Interviewer: The target is the beta subunit of an aromatic-ring-hydroxylating dioxygenase from Alphaproteobacteria. Its sequence is: MLDQKPDALTADIRAARIAEQVLAMEGRFLDLQDWDAWLDLYAPDCTYWVPIWMDEDTATTDPQSQMSLIYHTSRTGLEERVLRIRTRKSVTAMPLPRTVHMVSNILVVSQSDTEIEGTAAWNVQHYDPRVGKRTSNCGHYEFTLANTAGGWKIARKKVILLDDMLPAVIDFYGL

Our first template, a 75-residue minibinder, is: GGEVVKLLDYFLDNYYELSEEEKEKIYQEVKKYLEENKDKKTAKELLQKFNEYSNKYSVVYYDARRWHKLFQKYL

In silico complex, binder last:
Amino acid sequence: MLDQKPDALTADIRAARIAEQVLAMEGRFLDLQDWDAWLDLYAPDCTYWVPIWMDEDTATTDPQSQMSLIYHTSRTGLEERVLRIRTRKSVTAMPLPRTVHMVSNILVVSQSDTEIEGTAAWNVQHYDPRVGKRTSNCGHYEFTLANTAGGWKIARKKVILLDDMLPAVIDFYGL
Amino acid sequence: GGEVVKLLDYFLDNYYELSEEEKEKIYQEVKKYLEENKDKKTAKELLQKFNEYSNKYSVVYYDARRWHKLFQKYL
Repeated sequence: MLDQKPDALTADIRAARIAEQVLAMEGRFLDLQDWDAWLDLYAPDCTYWVPIWMDEDTATTDPQSQMSLIYHTSRTGLEERVLRIRTRKSVTAMPLPRTVHMVSNILVVSQSDTEIEGTAAWNVQHYDPRVGKRTSNCGHYEFTLANTAGGWKIARKKVILLDDMLPAVIDFYGL
Repeated sequence: GGEVVKLLDYFLDNYYELSEEEKEKIYQEVKKYLEENKDKKTAKELLQKFNEYSNKYSVVYYDARRWHKLFQKYL
């Protein structure tokens, strides 16, 4: 609608800009491998969820009774994943690919003074410099941002993969 | 059912060291057990173990759809 009231349009633009900045910072921190800055974007009680596709049409809808690639109900799970990379306990960590995260089509679905909910498209290019191989992953984010004393944080991130059959393990730095 | 749960543990712990033939053999053994016994309790344990592993480690996504379909059939 092109004829929204000025106050509503301003609020929509502000929320969209906040979402753009948070998602851009996330992608950039992942590409820089600045894990501390990346973790700080997440609320301590966040959820981080990467469902699987159960068939051609259906992704996981209940992480308690169905399988997920990744499902964490707090930032602690993400911190543990970072720790495994830092201590070389992750099978996918050595050496990490070069990445570029591209996030677009950011839509704010709802907003308030305390929360922004939305969706986005994501595309991550991966490059393994040891063998010169380029690959990519893409899909959709569903997110909730929360307005905290420390700024806007990711309270919920659901990463929907385009692919349902991947040839290799994928982890947070490529999502 | 405890024997196939141990077999899945072995699969998950050794995924990158196992050949594709060994991985397939393990899958077929677990599948055969579930088909013959229709053991819902074990199917639930296997699904939970897969999820616990993925939450602790970088987990192989390539096989996840196939394993999920198998477990769900008996839940």

What is the site like?

Designer: It is mostly loops and strands, offering hydrophobic side chains and exposed backbone, with two helical arginines alongside. All structures and binding outcomes here come from computation rather than measurement.

Interviewer: Take F to L at binder position 50 and R to A at 65. F50, in helix 3, rests on target M67; R65, in helix 4, touches target D55 and forms a salt bridge with D164. True or false: this design binds less well than the template.

Designer: True, predicted binding is weaker, so the template stays. No reliable pose emerges. Losing the salt bridge may matter, but either mutation could be responsible.

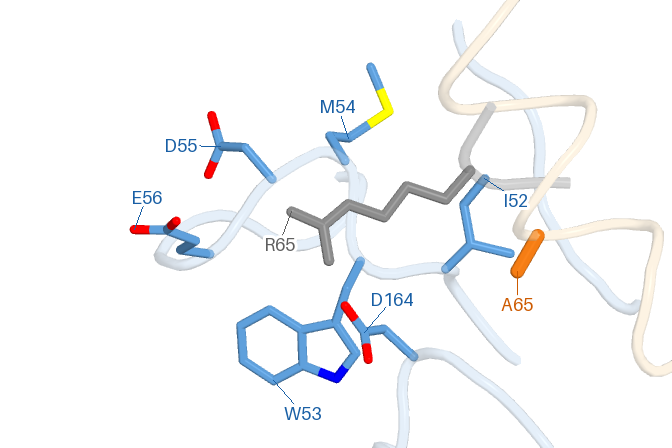
R to A at 65 near target D55 and D164, with the old side chain gray, the new one orange and target residues blue. Only one of the repeated predictions is pictured each time, with dashes for its possible hydrogen bonds; the text follows the consensus of the predictions, so the two can differ.

Interviewer: Now F to M at 50, against target M67, and Y to I at 61, where the helix 4 tyrosine meets target L69, L161 and L166. Does this design lose affinity?

Designer: No, predicted affinity is about the same, and the template stays. M50 still meets target M67, while I61 only grazes target L69. Methionine seems an adequate hydrophobic substitute.

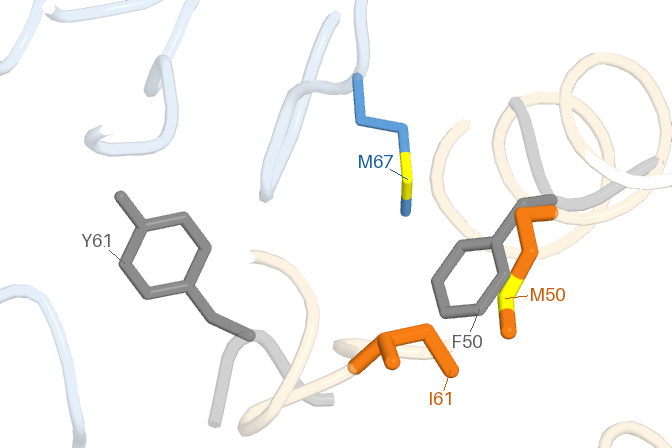
Y to I at 61 and F to M at 50, with target M67 and the old binder overlaid on the new pose.

Interviewer: In helix 4, consider Y to F at 62 and H to N at 68. Y62 touches target L166; H68 touches target I52, M54, Q66 and M67. Would dropping this pair mean missing a better binder?

Designer: Yes, it is predicted to bind better and becomes the template. F62 has no steady contact, while N68 keeps target I52 and M67 and hydrogen-bonds to the M67 backbone. That bond may help, though neither mutation is tested alone.

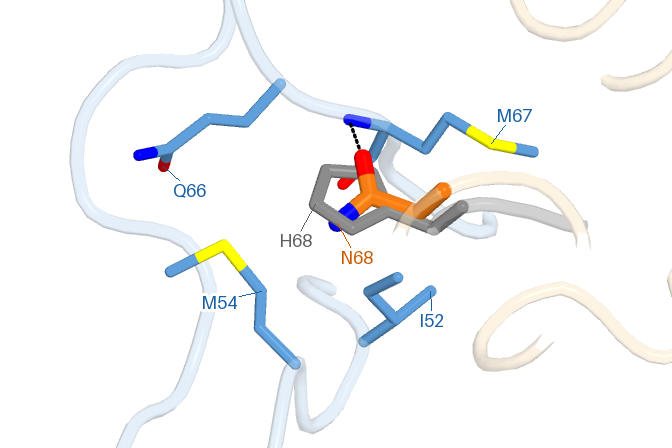
H to N at 68, with target I52, M54, Q66 and M67.

Interviewer: In helix 3, N51 hydrogen-bonds to the target backbone at Q66 and S68. N55 bonds to target Y71 and R84 and touches H72. Is N to M at 51 with N to Q at 55 likely to be harmful?

Designer: Yes, the prediction is weaker binding, so neither is kept. Q55 retains target Y71 and H72, but M51 merely brushes the target loop, probably because methionine cannot replace the amide's hydrogen bonds.

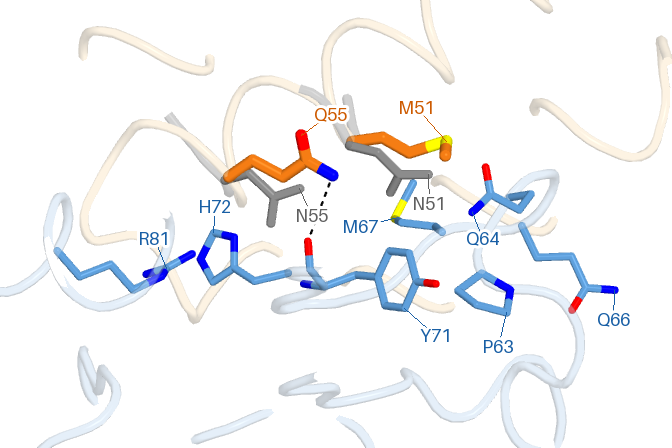
N to M at 51 and N to Q at 55, with target Q66, M67, Y71 and H72.

Interviewer: What about N to Q at 51, changing that same backbone-bonding residue, with Y to F at 53, which has no steady target contact? Is that deleterious?

Designer: No, it is computed to be advantageous, and both join the template. Q51 lies against target S68 and bonds to its backbone. F53 still lacks a steady partner, making glutamine the likelier contributor.

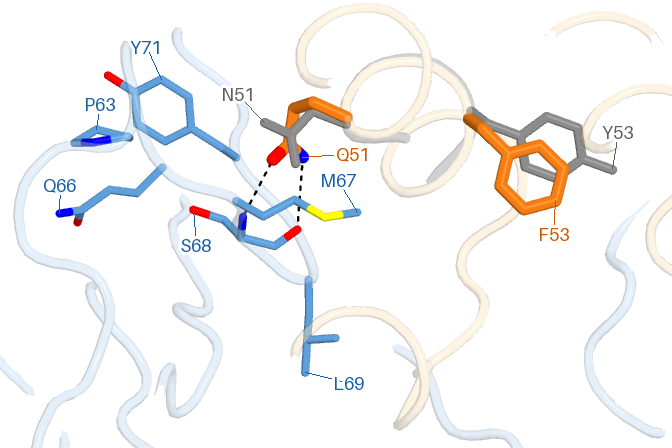
N to Q at 51 and Y to F at 53, with target Q66, M67 and S68.

Interviewer: N55 now bonds to the backbone of target Y71, touches H72, and bonds to target R81 through its own backbone. True or false: N to D at 55 weakens binding.

Designer: True, as modelled, so N55 stays. D55 keeps those contacts and adds a bond to target R84, though binder Y16 loses target V91. The contacts don't readily explain the decline.

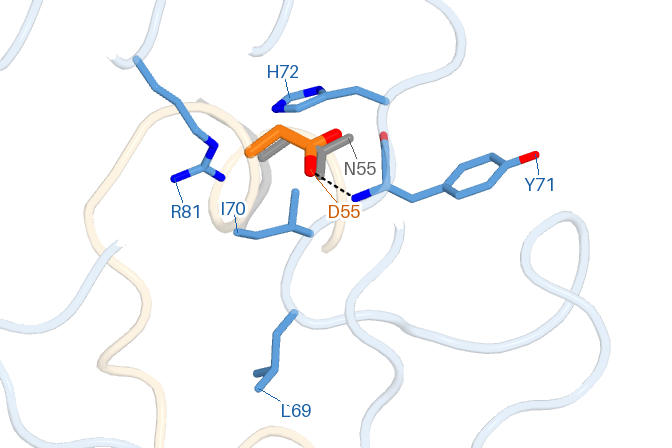
N to D at 55, with target Y71, H72 and R81.

Interviewer: Starting from those same asparagine contacts, does N to R at 55 lose affinity?

Designer: Yes, predicted affinity falls, and the template stands. R55 loses target Y71 and H72, bonding only to R84 through its own backbone. A short, neutral amide seems to suit this strand better than either charge.

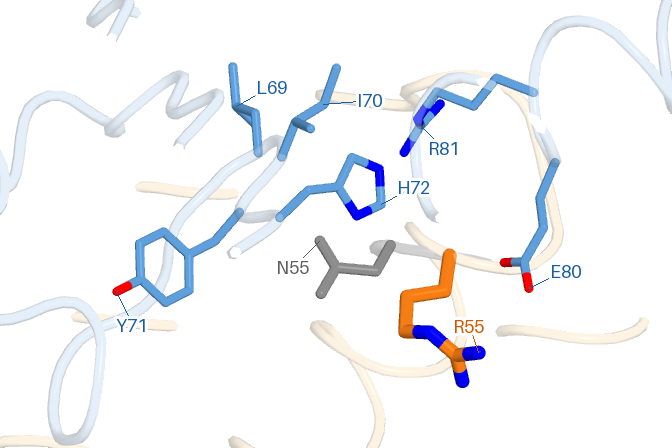
N to R at 55, with target Y71, H72, E80 and R81.

Interviewer: Consider Q to I at 51 and K to M at 56. Q51 bonds to target S68, and the backbone of K56, ending helix 3, bonds to target R84. Would I miss a better binder by dropping them?

Designer: No, drop them; computed binding declines. M56 preserves its backbone bond. I51 touches target S65, Q66 and M67 but loses the S68 bond, suggesting that packing is a poor replacement there.

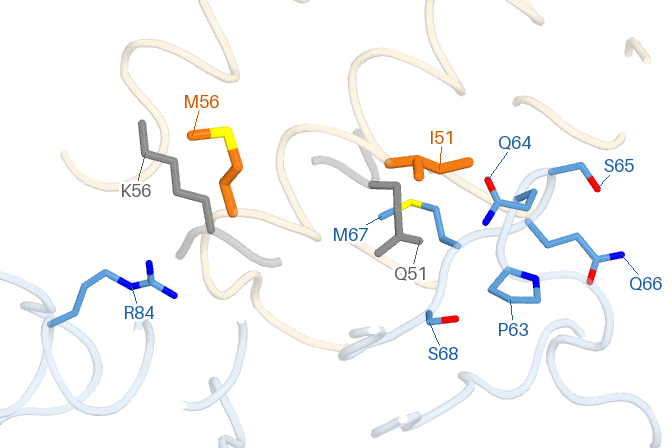
Q to I at 51 and K to M at 56, with target Q66, S68 and R84.

Interviewer: In helix 4, Y61 now touches target L69, and Q72 bonds to the backbone of target S65. Is Y to R at 61 with Q to L at 72 likely to be harmful?

Designer: Yes, predicted binding is far worse, with no dependable pose, so both are discarded. Arginine brings charge to a hydrophobic patch, and leucine's side chain cannot hydrogen-bond. Either could be the cause.

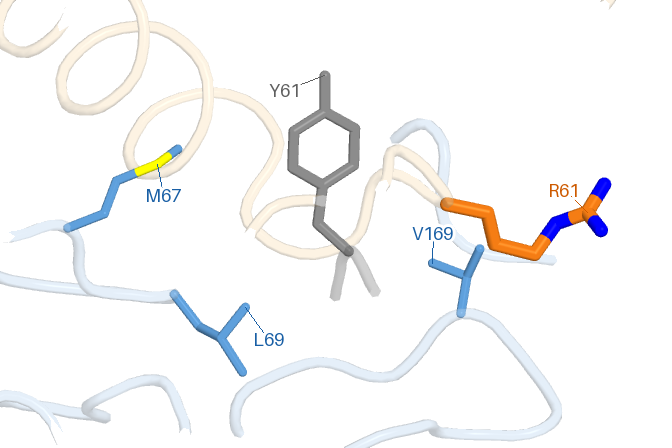
Y to R at 61, overlaid on the earlier pose, with target M67, L69 and V169.

Interviewer: Is Y to E at 61 alone, replacing the ring against target L69, deleterious?

Designer: No, it is neutral in the prediction, and Y61 stays. E61 just skims target L166, P167 and A168, so the ring appears dispensable in this template.

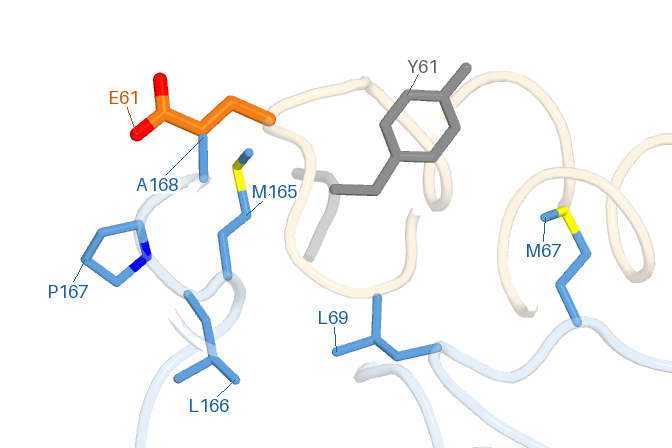
Y to E at 61, with target L69, L166, P167 and A168.

Interviewer: V60, in the loop between helices 3 and 4, lightly touches target L166 and V169. True or false: with V to L at 60, the design binds less well.

Designer: False; it is expected to bind about as well, and V60 stays. L60 settles against target A168 and V169. There seems to be room for it, but little reward.

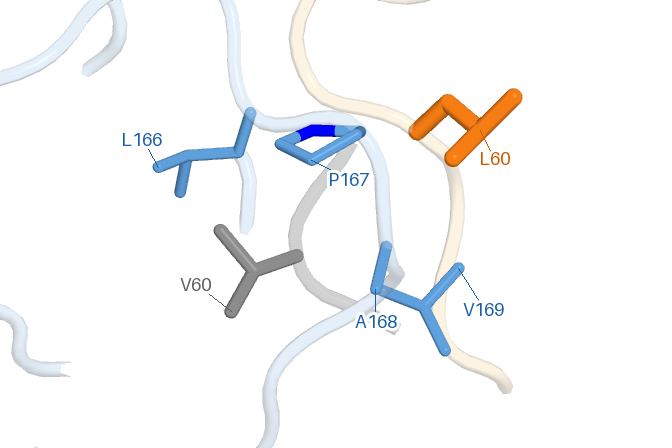
V to L at 60, with target L166 through V169 and the old binder overlaid on the new pose.

Interviewer: A64, in helix 4, touches target I52. Does A to V at 64 lose affinity?

Designer: No, it gains greatly in predicted affinity and becomes the template. V64 reaches target M67 and L69 as well as I52. Its two extra methyl groups probably fill a hydrophobic gap that alanine leaves open.

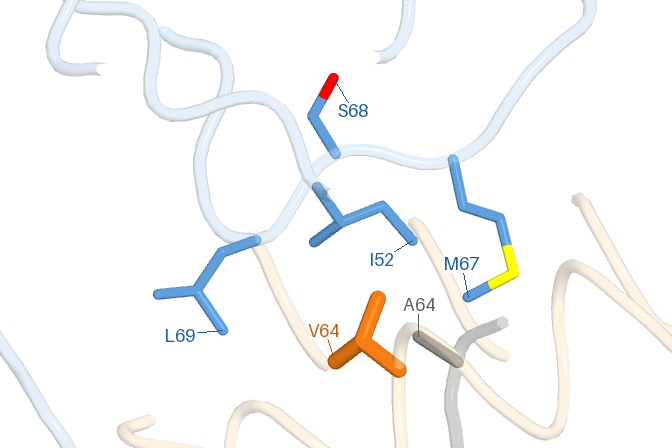
A to V at 64, with target I52, M67 and L69.

Interviewer: S54, in helix 3, bonds to the backbone of target L69; S58, in the loop, bonds to target D171. I'm tempted to skip S to Y at 54 with S to H at 58. Would I miss a better binder?

Designer: No, skip it; predicted binding drops sharply. Y54 lies against target M67 and L69, and H58 still bonds to target D171. However, binder Y61 and F62 lose their backbone bonds to target A168 and L166. The added bulk may shift the binder out of position.

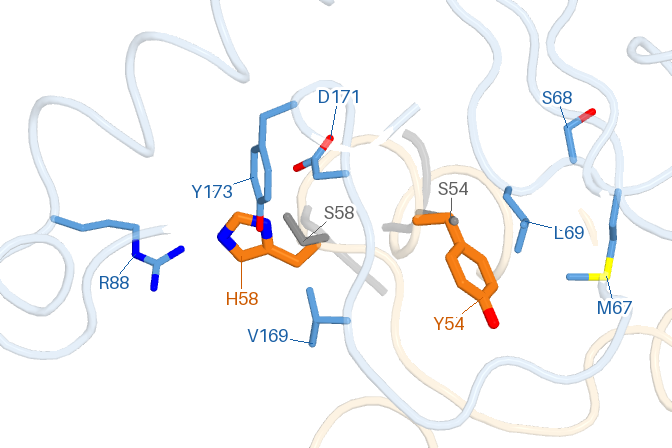
S to Y at 54 and S to H at 58, with target M67, L69, V169 and D171.

Interviewer: Is F to K at 50, replacing the ring on target M67, likely to be harmful?

Designer: Yes, very harmful to modelled binding, so F50 stays. K50 still touches target M67, but binder S54 and Y61 lose their bonds to target L69 and A168. A charge probably sits poorly at this hydrophobic contact.

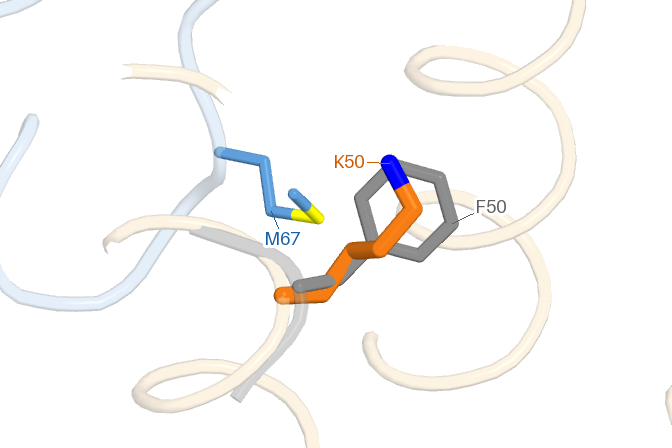
F to K at 50, with target M67.

Interviewer: Q51 rests on target S68 and bonds to its backbone. Is reverting Q to N at 51 deleterious?

Designer: Yes, strongly so in the prediction, and Q51 stays. N51 bonds to both target Q66 and S68, yet binder S54 loses its bond to target L69, and binder Q72 leaves target M54. Glutamine's extra reach may let the surrounding contacts form together.

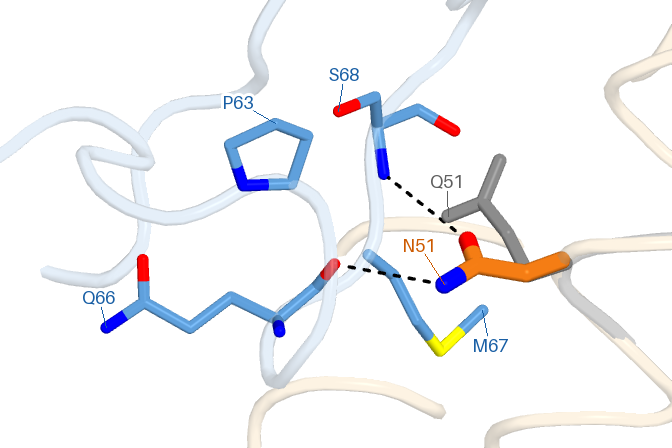
Q to N at 51, with target Q66, M67 and S68.

Interviewer: Which design comes out best overall?

Designer: The one carrying N to Q at 51, Y to F at 53 and 62, A to V at 64, and H to N at 68. It is predicted to bind far better than the start, with a confidently modelled interface. Its sequence is: GGEVVKLLDYFLDNYYELSEEEKEKIYQEVKKYLEENKDKKTAKELLQKFQEFSNKYSVVYFDVRRWNKLFQKYL

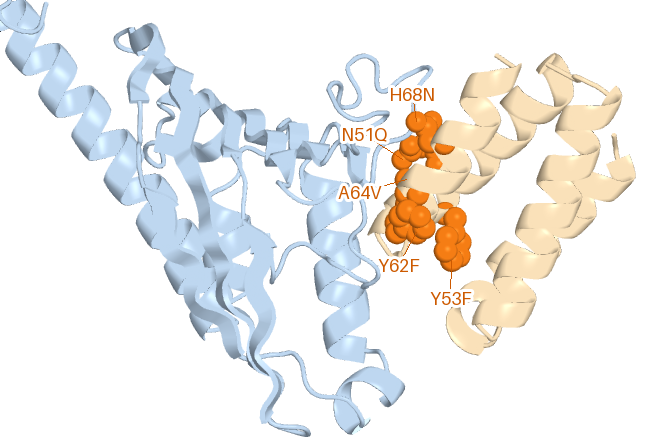
The whole final complex, with the target pale blue, the binder pale orange and side chains that differ from the start as orange spheres.

Interviewer: So what does this target want from a binder?

Designer: The predictions favor hydrophobic packing around target I52, M67 and L69, especially valine at binder position 64 and a large nonpolar residue at 50. Around that, they favor neutral polar side chains that reach the target's backbone: binder Q51, S54, N55, N68 and Q72. Binder S58 and R65 engage target D171 and D164, while 60 and 61 tolerate some change, at least before V64 arrives. They disfavor lysine at 50, either charge at 55, a shorter or nonpolar residue at 51, and bulky rings at 54 and 58 together.